# Substitutions in a minibinder against a Chloroflexota NUDIX protein

The target was a NUDIX domain-containing protein from Chloroflexota, possibly a single domain of the full protein. Its site spanned helices, strands and loops.

Target sequence: MNRIRPISICVFKNNNHILVFEGHDTVRNETYYRPLGGGIEFGESGEVAIRREIMEELHTEIEELKYLGFLENIFVHNGKAGHEIVMVYDGVLTESTLYEQAEMEVEEANGERIRVVWRKLDDFEEGKSILYPKGLIELLV

The starting minibinder, 77 residues long: DKEFYKFELKSFKKYVAILIEDELLTKKDEKEALKVIVDLDYLLNSTDDEEIFEEYLNKMRSFYRLGRKNRAERRAQ

All structures and binding outcomes here were computed, and none was measured experimentally. Each design was made by substituting binder residues in the template, the best binder up to that point.

## Design 1: Arg75Glu

The takeaway for Arg75Glu was that predicted binding deteriorated. The substitution reversed a charge in binder helix 3, but neither version was reliably placed on the target, so contacts could not explain the loss.

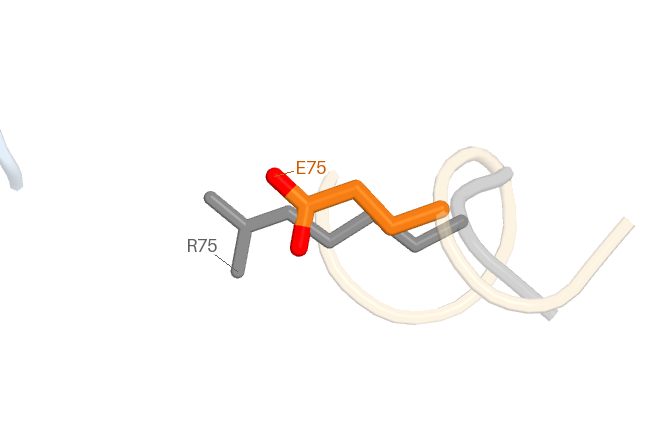
Arg75Glu, with the old binder laid onto the new pose and no target residue near enough to draw; close-ups show old side chains in gray, new ones in orange and target residues in blue. Each close-up shows one of several predicted models, with close polar atoms joined by dashes; some don't hold up in repeat predictions, and the text doesn't count them.

## Design 2: Arg65Ile

Between the template and the Arg65Ile variant, neither was predicted to be the better binder. The binding geometry stayed uncertain with either a charged or a hydrophobic side chain at this helix 3 position, and the template was kept.

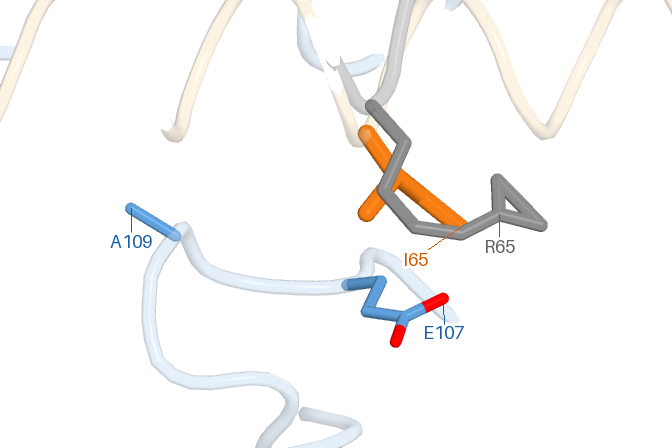
Arg65Ile, with target Glu107 and Ala109.

## Design 3: Arg75Lys

The model indicated that Arg75Lys weakened the interface. Lysine preserved the positive charge, suggesting that arginine offered something more, although there was no dependable pose to show what.

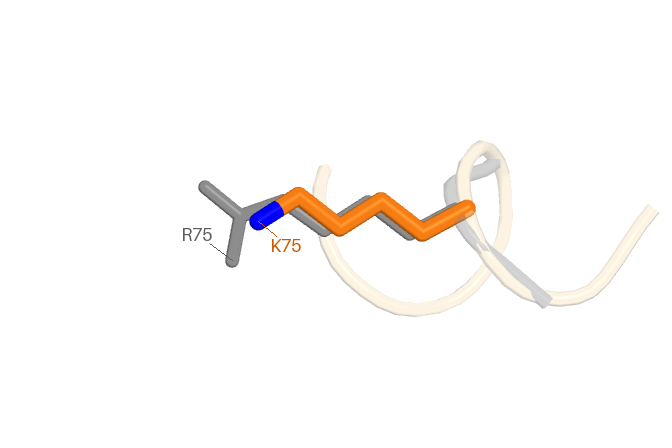
Arg75Lys, with the old binder laid onto the new pose and no target residue within drawing range.

## Design 4: Arg75Gln

With Arg75Gln, binding would probably be compromised, according to the prediction. A neutral amide thus also fell short of arginine, again without trustworthy contacts to interpret. The starting binder remained the template.

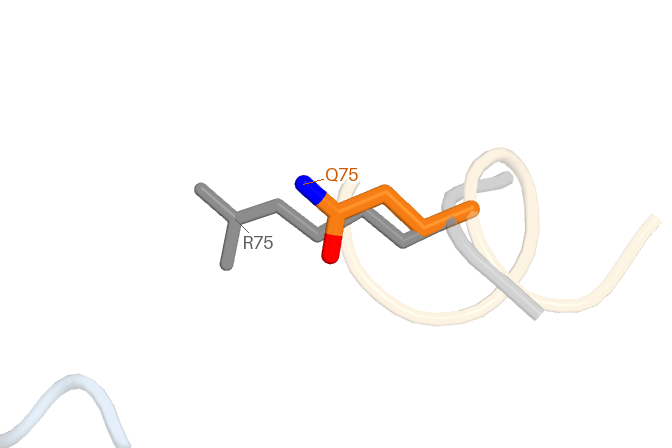
Arg75Gln, with the old binder overlaid on the new pose and no target residue close enough to show.

## Design 5: Asp22Ala

As a result of Asp22Ala, predicted affinity was neither gained nor lost. Removing this carboxylate from binder helix 1 left the placement unresolved, and the substitution was not retained.

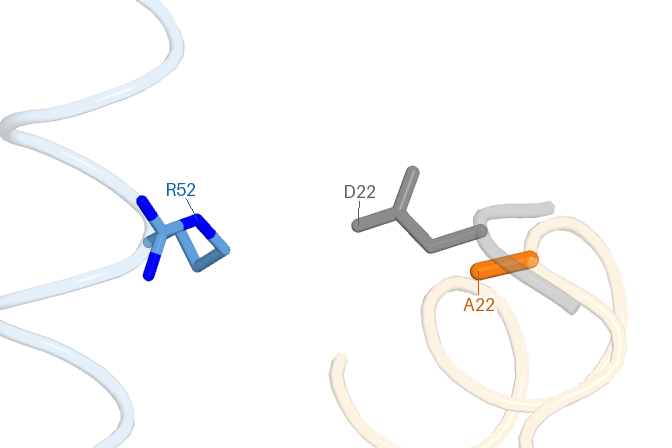
Asp22Ala, with target Arg52.

## Design 6: Phe7Arg and Arg61Lys

For Phe7Arg with Arg61Lys, the upshot was that predicted binding improved greatly. The binder now took a well-defined pose, in which Arg7 on helix 1 formed a salt bridge with target Glu95 and Lys61 on helix 3 grazed target His59.

A cation plausibly suited the acidic partner better than a phenyl ring had, but neither substitution was tested alone. Both were carried into the new template.

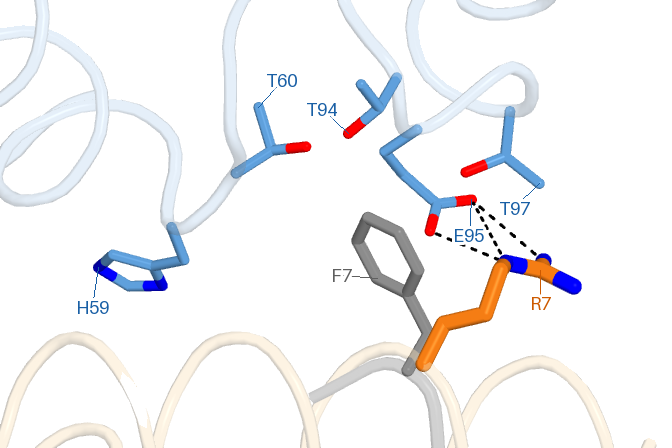
Phe7Arg, with target His59, Thr60, Thr94, Glu95 and Thr97.

## Design 7: Phe4Leu and Arg75His

Of the template and the variant carrying Phe4Leu and Arg75His, the template was by far the better predicted binder. Its Phe4 had rested against target Glu95, while its Arg75 had formed salt bridges with target Glu41 and Glu53, despite lying near target Arg52.

The variant had no reliable placement. Leucine's smaller surface, histidine's shorter and mostly neutral side chain, or both could have been responsible.

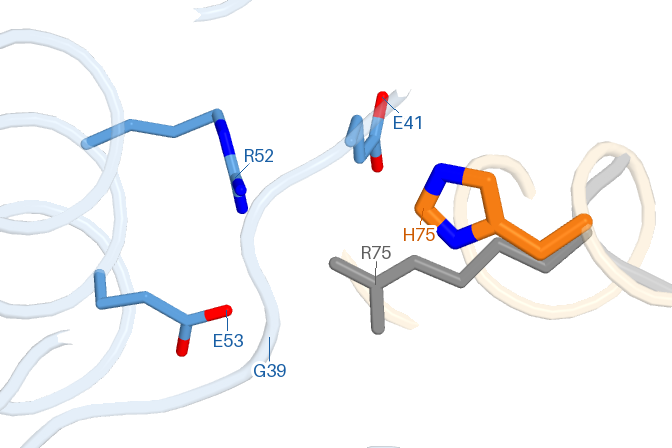
Arg75His, with the variant laid onto the template's pose beside target Gly39, Glu41, Arg52 and Glu53.

## Design 8: Arg65Pro

In the model, Arg65Pro severely weakened the interface. Binder Arg65 had lain against target Glu107 in a salt bridge, whereas the variant could not be placed with confidence. Proline removed the charge and, lacking a backbone amide hydrogen, may also have distorted helix 3.

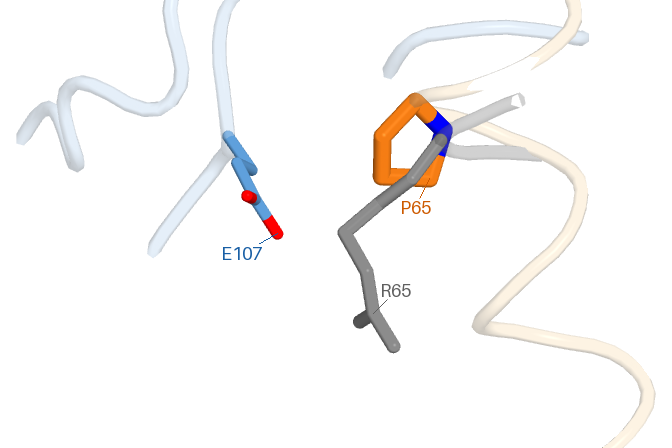
Arg65Pro, with the variant laid onto the template's pose beside target Glu107.

## Design 9: Tyr64Val

Making Tyr64Val was expected to compromise binding heavily. The tyrosine on helix 3 had packed against target Met55 and His59, and no dependable pose remained without it. Valine was probably too short to replace the ring, and its branched side chain is also less suited to a helix.

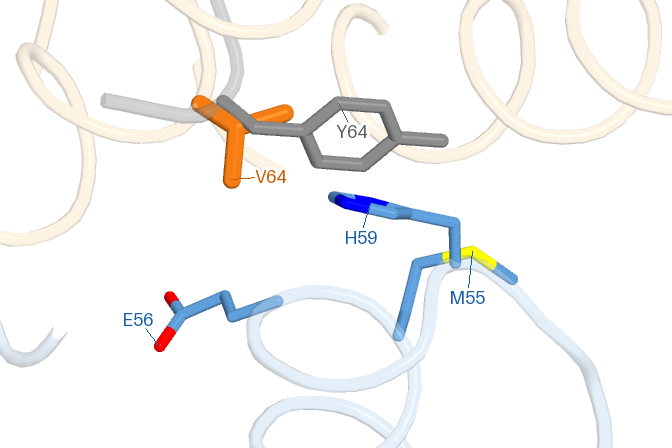
Tyr64Val, with target Met55, Glu56 and His59.

## Design 10: Lys61Gln

Following Lys61Gln, predicted affinity was lost. Lysine had only brushed target His59, and glutamine made no lasting contact. Elsewhere, binder Lys14 gained packing against target Met55, and binder Glu8 was no longer close to target Glu95.

However, binder Phe4 and Ser11 lost their packing against target Glu95 and Met55, respectively. The cost may therefore have arisen indirectly, through the seating of helix 1.

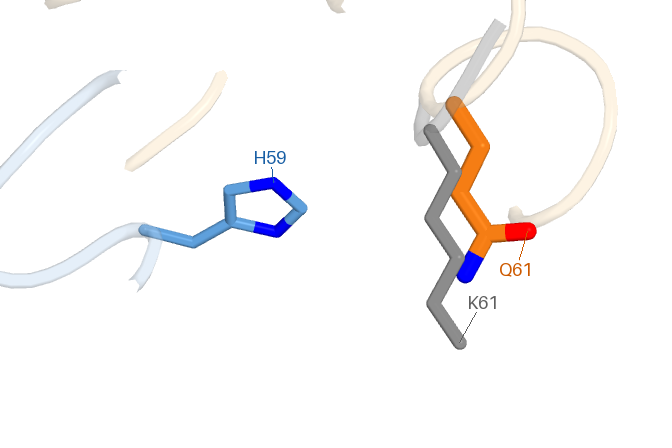
Lys61Gln, with target His59.

## Design 11: Glu8Gln

The takeaway for Glu8Gln was that computed binding deteriorated sharply. Glu8 on binder helix 1 had sat near target Glu95, so neutralizing it might have relieved a repulsion. Instead the pose became uncertain, a result the contacts did not explain.

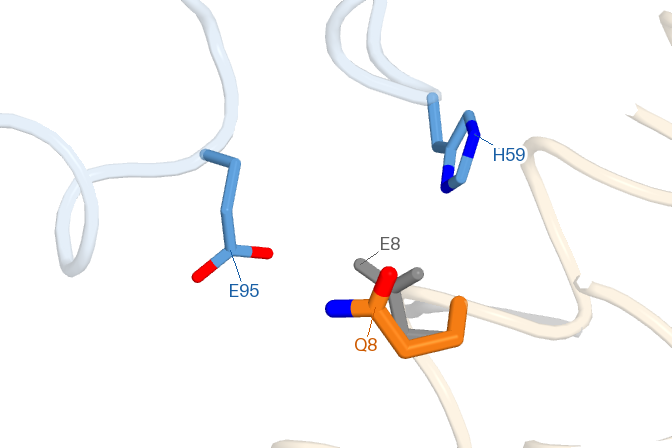
Glu8Gln, with the variant laid onto the template's pose beside target His59 and Glu95.

## Design 12: Arg7Asn and Lys14Gly

Between the template and the variant with Arg7Asn and Lys14Gly, the prediction strongly favored the template. Binder Arg7 and Lys14 had formed salt bridges with target Glu95 and Glu61, respectively, and the variant lacked a settled pose.

Both positive charges were gone, and glycine may have loosened helix 1, but the two effects could not be separated. Design 6 remained the template.

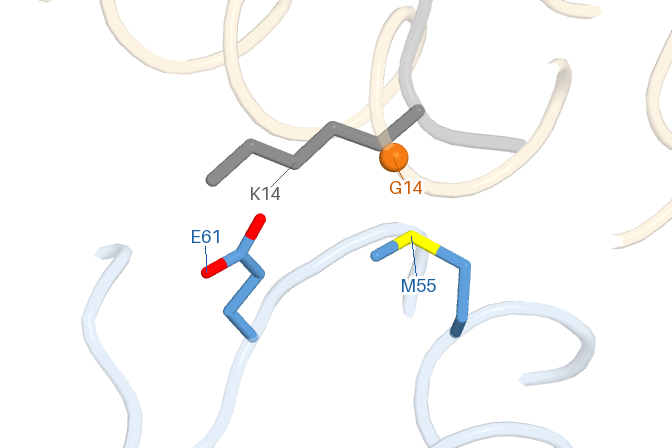
Lys14Gly, with target Met55 and Glu61.

## Design 13: Arg68Lys

The model indicated that Arg68Lys strengthened the interface. Arg68 on binder helix 3 had packed against target Glu56, Glu108 and Ala109, formed salt bridges with Glu57 and Glu108, and hydrogen-bonded to the Glu107 backbone. Lysine kept only the packing against Ala109.

These sparser contacts did not account for the gain, though a slimmer cation may have been easier to accommodate. This design became the template.

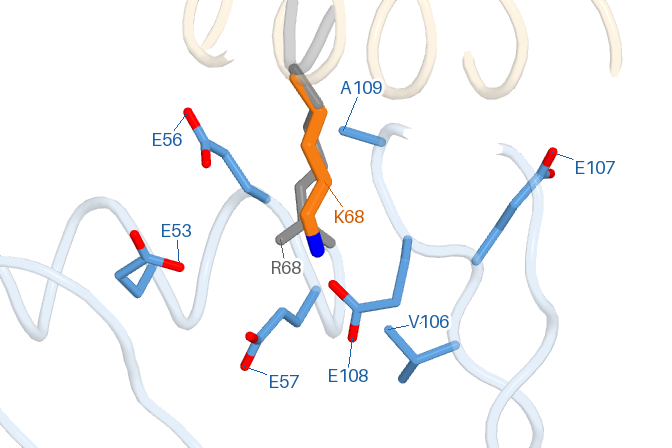
Arg68Lys, with target Glu53, Glu56, Glu57 and Val106 through Ala109.

## Design 14: Ser11Val

With Ser11Val, binding was expected to improve greatly. Ser11 on binder helix 1 had touched target Met55 and hydrogen-bonded to the His59 backbone. Valine gave up that bond and packed against target Met55 and Thr60, suggesting that nonpolar surface was worth more here than a hydroxyl.

Binder Tyr15 also gained a hydrogen bond to target Glu56, while binder Ile18 and Lys61 settled against target Met55 and His59, respectively. Binder Arg71 lost its salt bridge with target Glu41. Val11 was carried forward.

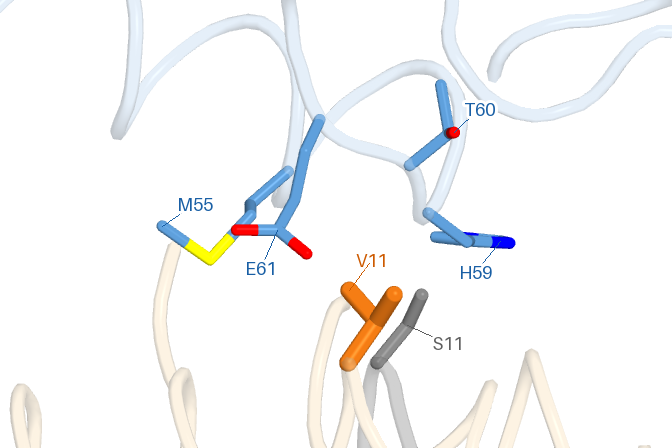
Ser11Val, with target Met55, His59, Thr60 and Glu61.

## Design 15: Lys68Leu

As a result of Lys68Leu, much predicted affinity was lost. In the current template, lysine had contacted target Glu56 and Ala109 and donated a hydrogen bond to the Glu107 backbone. Leucine retained only the Glu56 contact, and the pose moved. An uncharged side chain unable to donate that bond probably suited these acidic surroundings poorly.

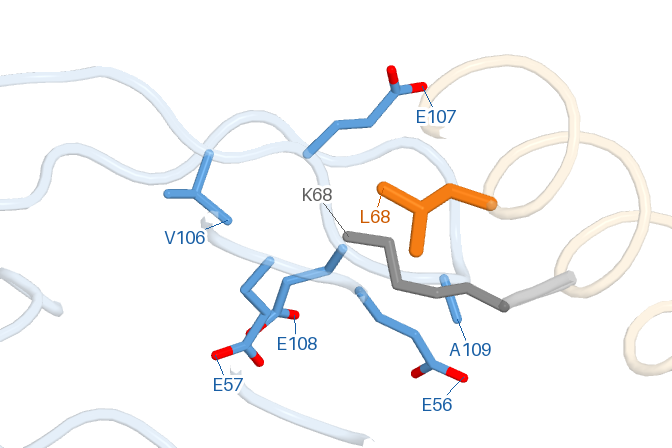
Lys68Leu, with target Glu56, Glu57 and Val106 through Ala109.

## Design 16: Arg75Glu

For Arg75Glu on the current template, the upshot was a steep decline in predicted binding. Arginine had formed a salt bridge with target Glu41 while lying near target Arg5 and Arg52. With glutamate the binder shifted, and the new side chain only skimmed target Arg3. Pairing with Glu41 apparently mattered more than avoiding the neighboring positive charges.

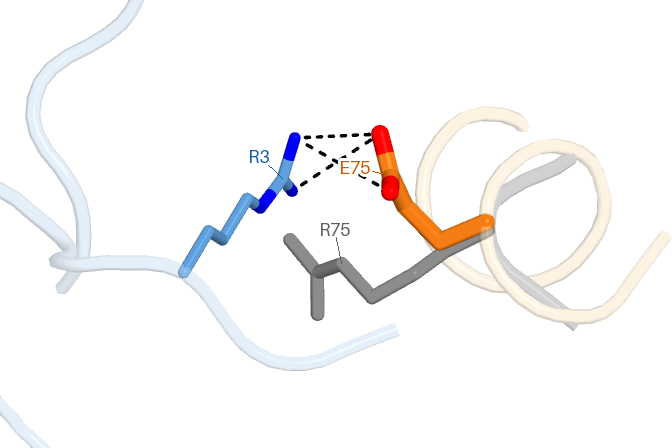
Arg75Glu, with the old binder laid onto the new pose and target Arg3 drawn.

## The best-ranked design

Design 14 ranked highest, with a confidently modelled interface and far better predicted binding than the start. It carried Phe7Arg, Ser11Val, Arg61Lys and Arg68Lys.

Final sequence: DKEFYKRELKVFKKYVAILIEDELLTKKDEKEALKVIVDLDYLLNSTDDEEIFEEYLNKMKSFYRLGKKNRAERRAQ

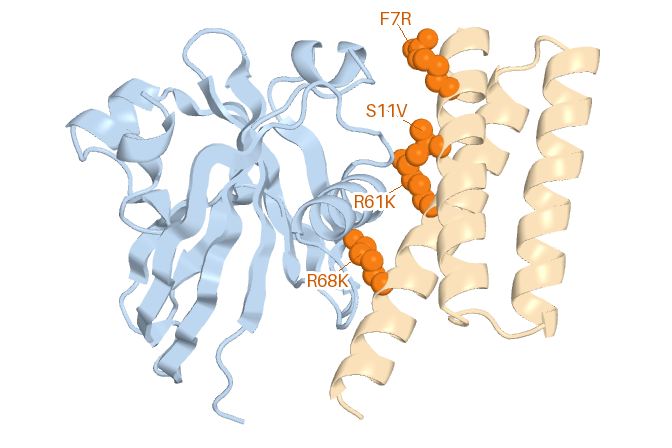
The whole final complex, with the target in pale blue, the binder in pale orange and side chains that differ from the start as orange spheres.

## What this target wanted from a binder

The predictions favored nonpolar packing around target Met55, supplied by binder Val11 and the aromatic Tyr64. Binder Tyr15 and Ile18 joined this patch but were never varied.

Around it, they favored cations facing the target's glutamates: binder Arg7 at Glu95, Lys14 at Glu61, Arg65 at Glu107 and Arg75 at Glu41. Lysine was preferred over arginine and leucine at binder position 68, and over glutamine at 61. Support for binder Phe4, Arg7 and Lys14 came only from paired substitutions.

The changes to avoid, by these predictions, were proline at binder position 65, shrinking Tyr64 to valine and removing interface cations. Nearby like charges were a poor reason to substitute a residue, since every design that replaced binder Glu8 or Arg75 lowered predicted binding.